# Side-chain substitutions in a minibinder against gluconokinase

The target is gluconokinase from Corynebacterium.

Target sequence: MSSQETPATLHVVVMGVSGSGKTTLARAFAEKTGWQLQEADDLHPEGALEILQDGKLPPEEGRRTWLRIVRDWIADEAAQGNNTVTACTALRIDHREILNDAGENATVFYVHLYGTEDVLAERMKNRVGDADMPRELLTAQLEDLQRLTPGEKGIQLDVSRTPEQLLDDALNAAMFAKKAYAR

Starting binder sequence: MTEEEKEQFRKEMIEIAGKFLKAQGLPDEVLEKVADMLKDEEDIEEYGQRAAYLVHKYIYEFRLFHFQ

Structure prediction before any mutation:
């Protein structure tokens, strides 16, 4: 048995601002595929969620520490040969660079739930699980967002598509990514 | 991979790309452009990665100009 061979794994990160439906899509994806699921908001350091609930972004070094914890989970699952799906804002390019560092044979692929501020604000009003997140957070996150670029491994999906369409889109994106990057 | 397996891989990549581009509202001509840009790529790993890049690029550009 070769000690140098690790299995190729794919790690989908459903990214976007609060209220875009990341958690809903990531959970549905995990249910359909059996992939390991992570909700990155569960891993925030103490006090960070209170800052977010106040409509503000946590200090940058704290956000980077949080993202390293998220990345480390992905890397641990990758080392076990597991594919994963994570719901994570992952708003900035340098934040995604942290997540990308998940292991030699681990491919991180971003599914960006993209929408205009008006669409995202309307979605936020209609979501029960996000009722405590203030509109000011949406504005702050959109100002912070660096759109997923064509050079990054990922794809942008229209946030206004139905949940069933978005799941199908994400499943197709994962199949595409596996063929392209994680063979 | 055999030549038959490589051709099947290319067909599958283009089929998925087409479903994706159509689902995101891009015109049918975009898939034709993607296929044409890949027609001479014989390295399967490069084919796959270039296909993924092109699909992402065209969706990104479409969203830039058609969504406000």

Both the structures and the effects on binding are computational predictions, not experimental measurements.

## 1. Position 53

The first mutant changes binder Y to Q at position 53, in helix 3, where the tyrosine rests against target P150. The modelled interaction gets much weaker than that of the starting design, which remains the incumbent. No reliable bound arrangement emerges, perhaps because a flexible amide is a poor partner for the nonpolar proline ring.

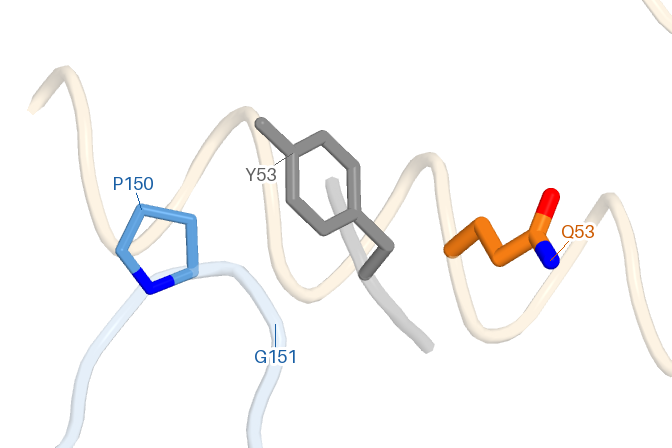
Y to Q at binder position 53, with the old side chain gray, the new one orange, and target P150 and G151 blue. Throughout, dashed lines are the polar contacts of just the one model drawn; only those that persist from model to model count as bonds in the text.

## 2. Position 56

Binder H56, in helix 3, contacts target L148, P150, G154 and I155 and hydrogen-bonds to the backbone of E152 and G154. With H to D at position 56, predicted binding is essentially unchanged, and the incumbent stays. The binder shifts, and the aspartate hydrogen-bonds to target Y181. The rearranged interface may compensate for the missing histidine.

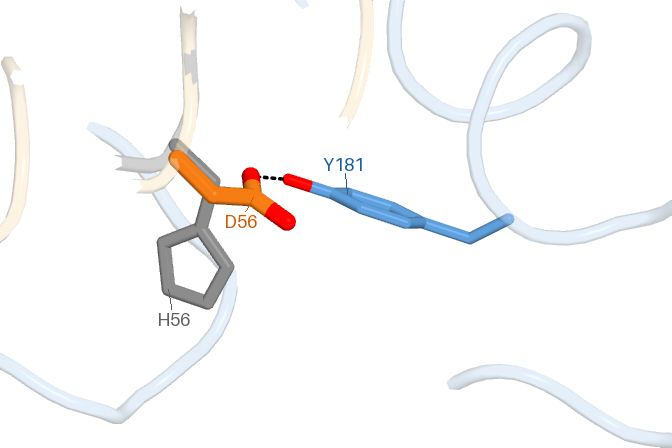
H to D at position 56 beside target Y181, with the old binder laid onto the new pose.

## 3. Position 56

H to N at position 56 replaces the same ring, with its packing and backbone hydrogen bonds. This mutant underperforms badly in silico. Asparagine keeps both bonds but packs only against target P150, suggesting that in this pose the ring's broader fit matters too.

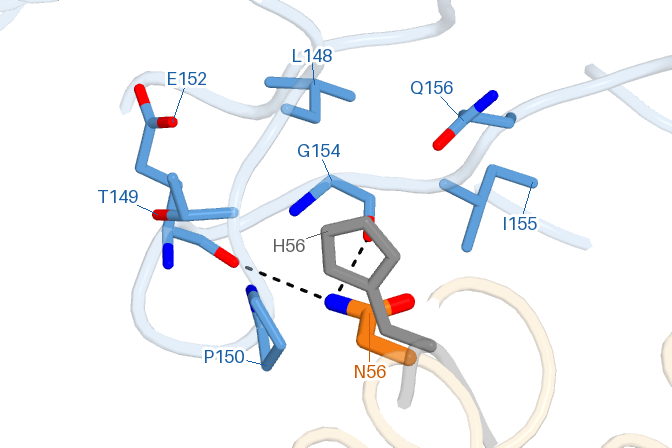
H to N at position 56, with target L148, P150, E152, G154 and I155.

## 4. Position 17

In helix 1, A to L at position 17 enlarges a side chain that touches target F176. The modelled interaction weakens sharply. The binder finds no dependable placement, probably because the space beside the ring fits a methyl group but not leucine.

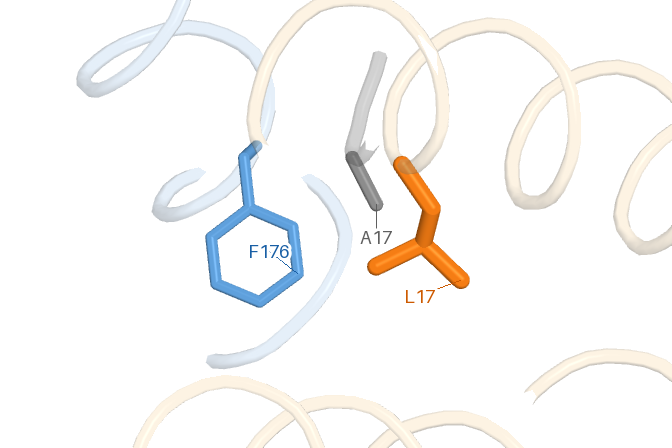
A to L at position 17, beside target F176.

## 5. Positions 44, 52 and 63

This mutant combines I to D at position 44, A to V at position 52 and R to L at position 63, all in helix 3. The isoleucine grazes target R183, the alanine meets target Y181, and the arginine lies against target Y114 and D158. In silico, the combination greatly underperforms the incumbent. No convincing complex forms, and the loss cannot be assigned to one substitution.

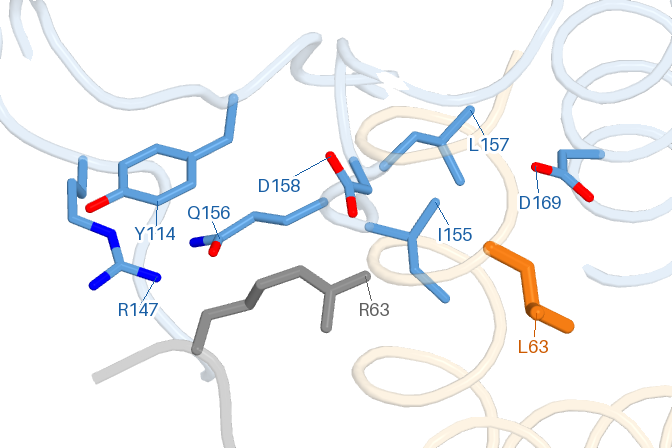
R to L at position 63 near target Y114 and D158, with the mutant laid onto the earlier pose.

## 6. Position 55

V to E at position 55 alters a helix 3 contact with target F176. The modelled interaction becomes far weaker, with no well-defined pose. A likely cause is the cost of removing water from a carboxylate to set it against a nonpolar ring.

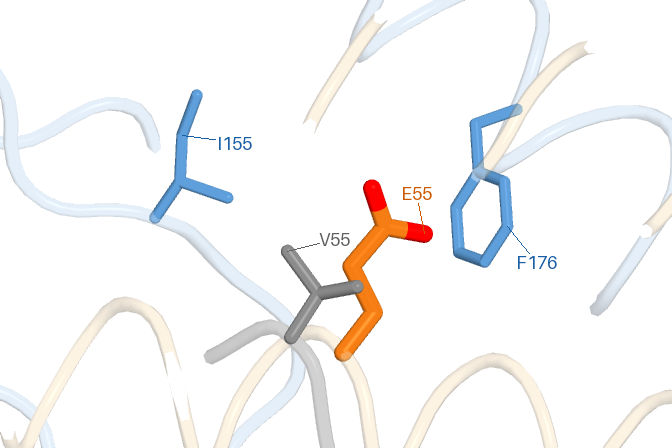
V to E at position 55, with target I155 and F176.

## 7. Positions 49, 67 and 68

Q to H at position 49 accompanies F to P at position 67 and Q to F at position 68. Binder Q49 contacts target Y181; at the binder's C-terminus, F67 brushes target Y114 and D158, and Q68 brushes target T116. The mutant underperforms by a wide margin in silico.

The histidine retains the Y181 contact and the new phenylalanine reaches target Y114 and Q156 to D158, but the proline makes no steady contact. Interactions lost elsewhere, including a hydrogen bond to target R161, may outweigh the gains.

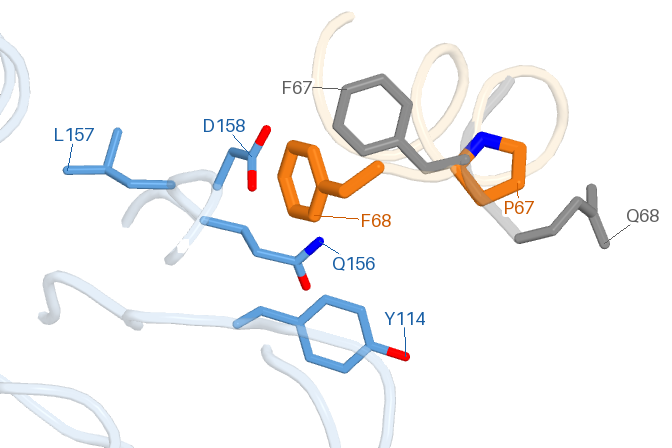
Q to F at position 68 and F to P at position 67 near target Y114 and D158, with the old binder laid onto the new pose.

## 8. Position 23

Binder A23, in helix 1, hydrogen-bonds through its backbone to target R161. A to Q at position 23 makes the modelled interaction much weaker. Glutamine bonds to target D168, D169 and N172, but the R161 bond disappears. Polar contacts must compete with water, so the new ones may add too little to repay that loss.

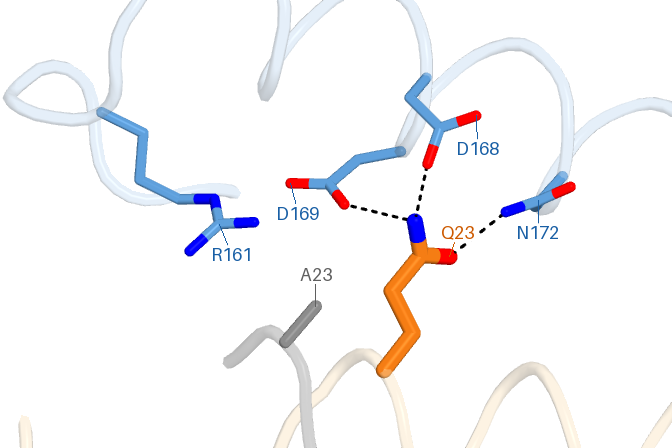
A to Q at position 23, with target R161, D168, D169 and N172.

## 9. Position 60

Y to I at position 60 replaces a helix 3 ring lying against target loop residues R147 and P150. The result is a far weaker modelled interaction. Isoleucine only skims target L148 and P150, apparently lacking the reach to cover this loop.

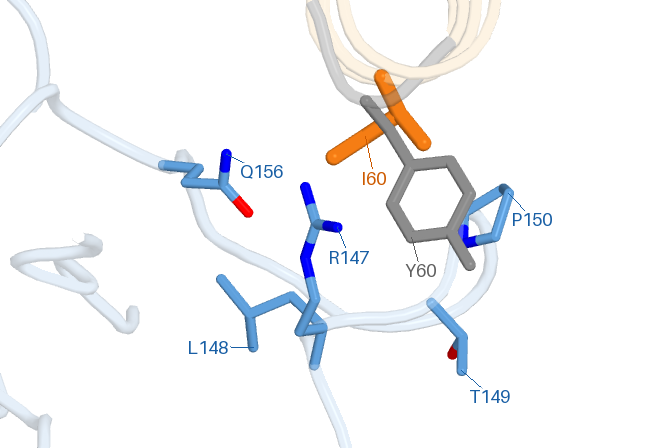
Y to I at position 60, with target R147, L148 and P150.

## 10. Positions 13, 23 and 56

The substitutions are M to D at position 13, A to E at position 23 and H to S at position 56. The methionine contacts target F176 and K179, the alanine bonds to target R161, and the histidine engages the target's L148 to I155 segment. Together the substitutions severely underperform in silico, leaving no credible pose. Charge beside F176 and loss of the histidine ring are plausible causes, though neither is isolated.

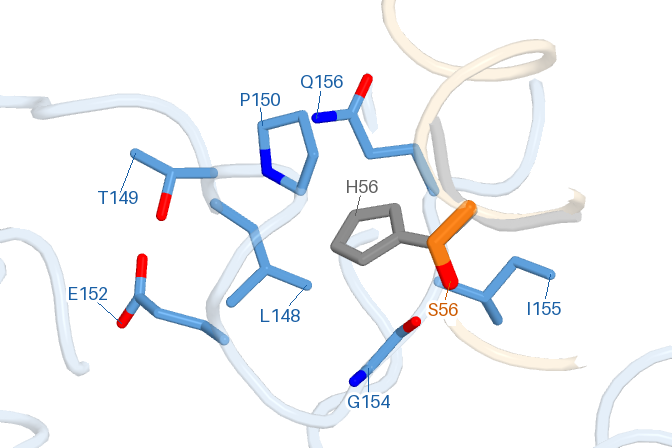
H to S at position 56 near target P150, E152 and G154, with the mutant laid onto the earlier pose.

## 11. Position 52

A to V at position 52 now appears alone, at the alanine touching target Y181. The modelled interaction gets stronger, and this mutant becomes the incumbent. Valine contacts target F109, F176 and Y181, so its two extra carbons probably fill a hollow among these rings. Binder Q49 also gains a hydrogen bond to the target's A180 backbone, while binder H56 loses its bond to target E152. The loss in mutant 5 therefore seems to depend on the accompanying substitutions.

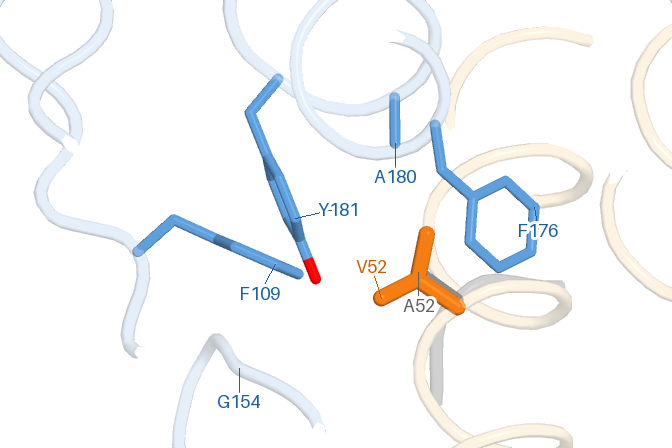
A to V at position 52, among target F109, F176 and Y181.

## 12. Positions 23, 64 and 67

Next come A to Y at position 23, L to W at position 64 and F to Q at position 67. The alanine bonds to target R161, while the leucine and phenylalanine lightly touch target R147 and T116, respectively. Against the new incumbent, the modelled interaction is much weaker. The R161 bond survives and the glutamine bonds to target Y114, but binder Q24 loses its bond to the target's D158 backbone, which may contribute.

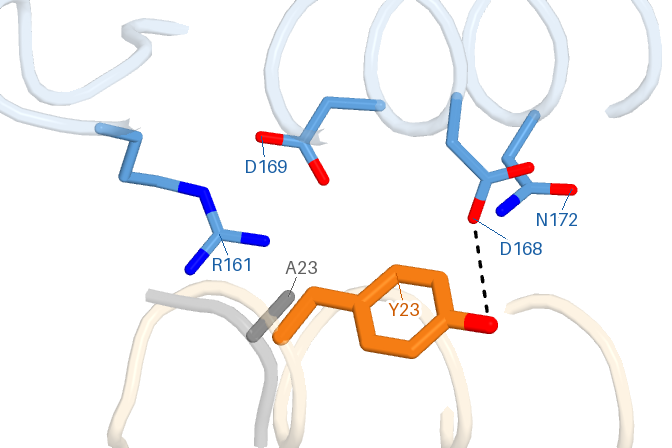
A to Y at position 23, with target R161, D168, D169 and N172.

## 13. Position 60

Y to S at position 60 removes the ring covering target R147 and P150. The mutant heavily underperforms in silico and has no reliable pose. Read alongside the isoleucine result, this suggests that neither a small hydroxyl-bearing residue nor aliphatic bulk replaces the long, flat tyrosine.

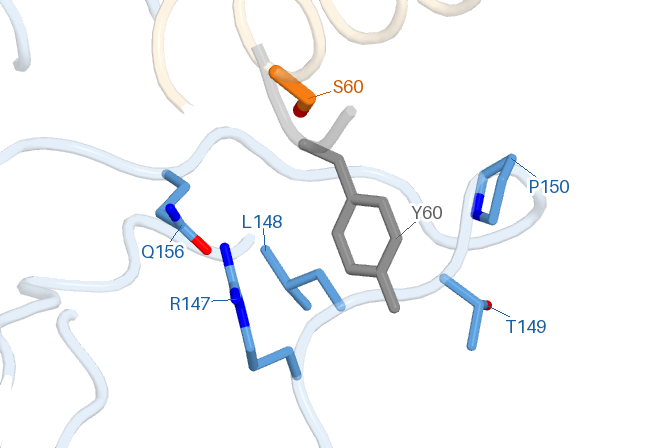
Y to S at position 60, with target R147, L148 and P150.

## 14. Positions 20, 53 and 64

This mutant carries F to S at position 20, Y to I at position 53 and L to H at position 64. The helix 1 phenylalanine spans target I155, L157, D169, N172, A173 and F176; the tyrosine meets target P150, and the leucine grazes target R147. The mutant outperforms the incumbent in silico, and all three substitutions carry forward.

Serine hydrogen-bonds to target N172, as does the backbone of binder I16. The new isoleucine and histidine make only glancing contacts. The bonds to N172 may help, but with so much packing lost, the contacts do not readily explain the gain.

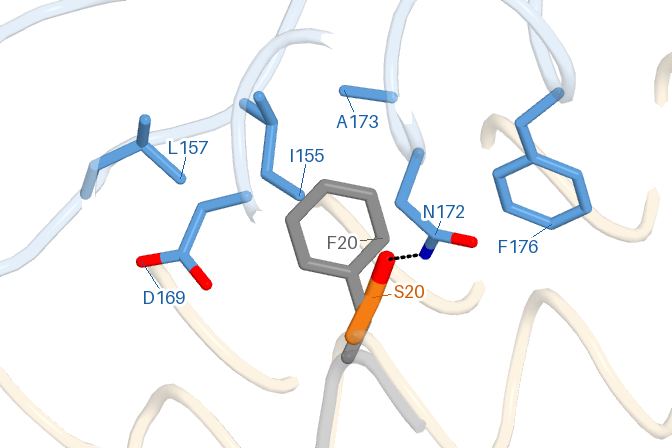
F to S at position 20, with target I155, L157, N172 and F176.

## 15. Position 52

The incumbent's V52 sits among target F109, F176, A180 and Y181. With V to K at position 52, the modelled interaction weakens greatly, and no trustworthy complex emerges. Lysine is probably too long and too polar for this aromatic hollow.

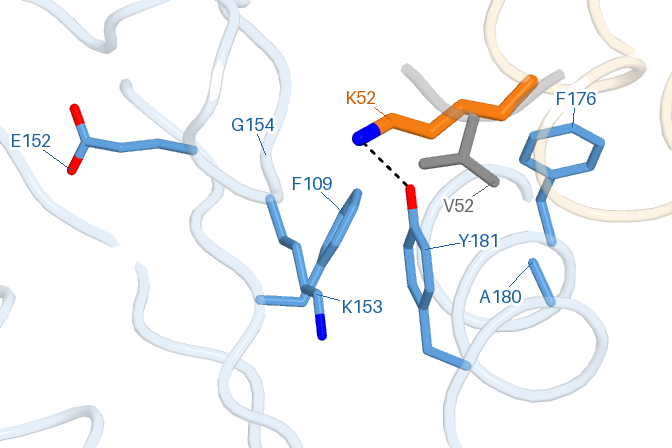
V to K at position 52, with target F109, F176, A180 and Y181.

## 16. Positions 23, 55 and 64

A to Q at position 23 joins V to L at position 55 and H to D at position 64. The old residues respectively bond to target R161, contact target F176 and brush target R147. In silico the mutant underperforms drastically, and its placement is uncertain. The glutamine is a suspect, having been costly alone in mutant 8, but the other substitutions may contribute.

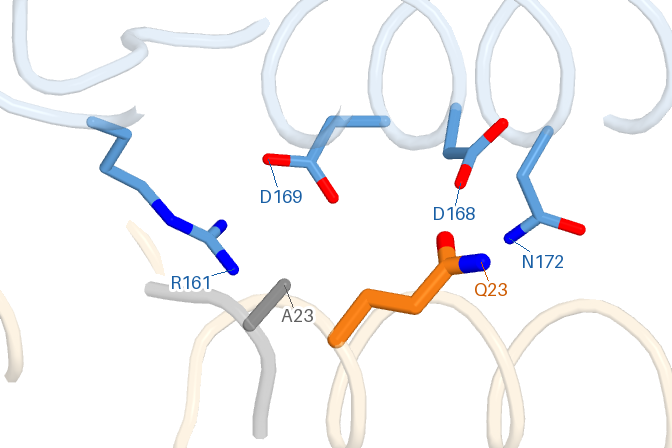
A to Q at position 23, near target R161, D168, D169 and N172.

## 17. Positions 9, 16 and 64

Here the substitutions are F to Y at position 9, I to V at position 16 and H to Q at position 64. In helix 1, the phenylalanine contacts target K179 and R183, and the isoleucine target M175, F176 and K179; the histidine skims target R147. The modelled interaction gets weaker. Tyrosine adds a hydrogen bond to the target's K179 backbone and glutamine one to R147, but the shorter valine no longer reaches K179. That lost packing may outweigh the new bonds.

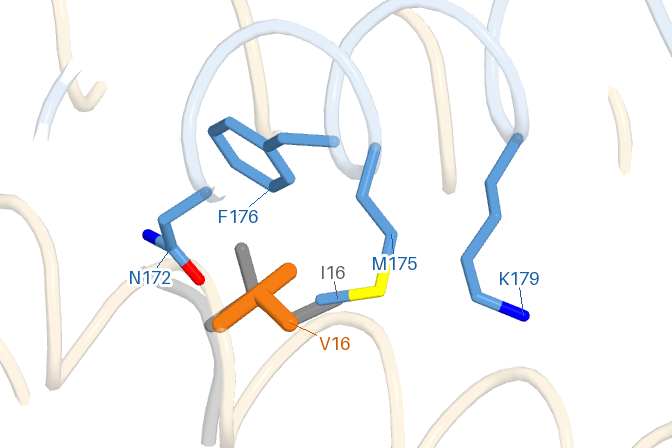
I to V at position 16, with target N172, M175, F176 and K179.

## 18. Positions 20, 53 and 63

This mutant has S to L at position 20, I to Y at position 53 and R to F at position 63. The serine bonds to target N172, the isoleucine grazes target Y181, and the arginine contacts target Y114 and D158 and bonds to the Q156 backbone. A stronger modelled interaction makes this mutant the incumbent.

Leucine covers target I155, N172, A173 and F176, the restored tyrosine meets target P150, and phenylalanine lies across target Y114, Q156, L157 and D158. Broader packing plausibly repays several lost hydrogen bonds, although no single substitution can take the credit.

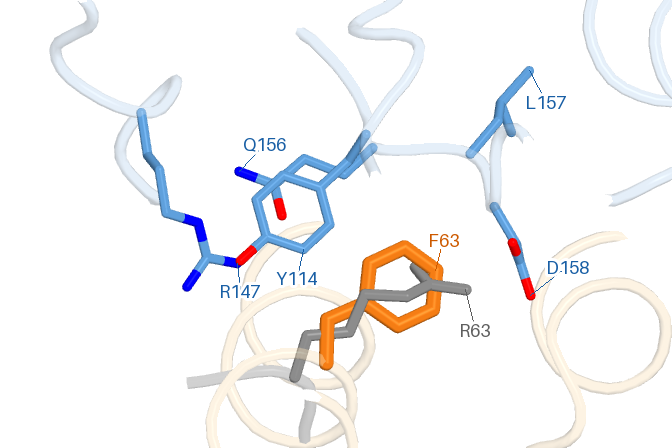
R to F at position 63, with target Y114, Q156, L157 and D158.

## What the predictions favor

Mutant 18 is the best design overall, with far stronger predicted binding than the start. Its net substitutions are F to L at position 20, A to V at position 52, R to F at position 63 and L to H at position 64.

Final binder sequence: MTEEEKEQFRKEMIEIAGKLLKAQGLPDEVLEKVADMLKDEEDIEEYGQRAVYLVHKYIYEFFHFHFQ

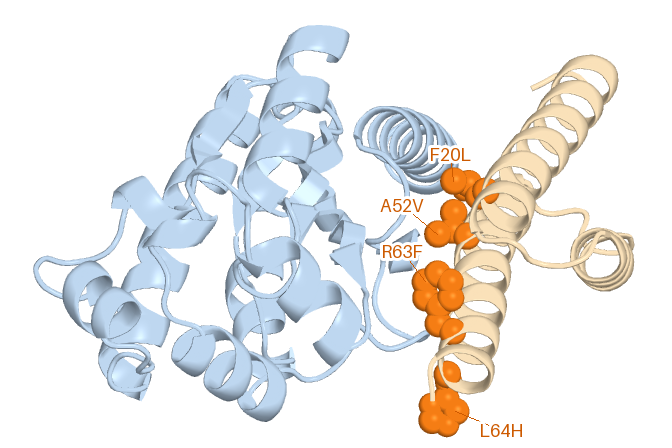
The whole final complex, with the target pale blue, the binder pale orange, and side chains that differ from the start as orange spheres.

The predictions favor a closely fitted nonpolar surface around target F176, supplied by binder M13, I16, A17, L20, A51, V52 and V55. Valine at 52, which also reaches target F109 and Y181, is the only gain isolated by a single substitution. Binder position 17 appears to need a small residue, whereas position 20 is more permissive, accepting phenylalanine, serine or leucine in different settings.

Along the target's R147 to P150 loop and the adjoining strands, the models favor rings: binder Y60 for reach, and H56 for packing combined with backbone hydrogen bonds. Binder Y53 and F63 extend this surface, although isoleucine at 53 is tolerated in one combination and F63 is never tested alone. The best design also keeps the polar links from binder E12 to target K179, binder A23 to target R161, and binder Q24 to target D158 and D169.

On the binder, the predictions argue against charge at 52 or 55, bulk at 17 or 23, glutamine at 53, asparagine at 56 and loss of the ring at 60. Extra hydrogen bonds are no dependable route to stronger predicted binding when they come at the expense of existing contacts.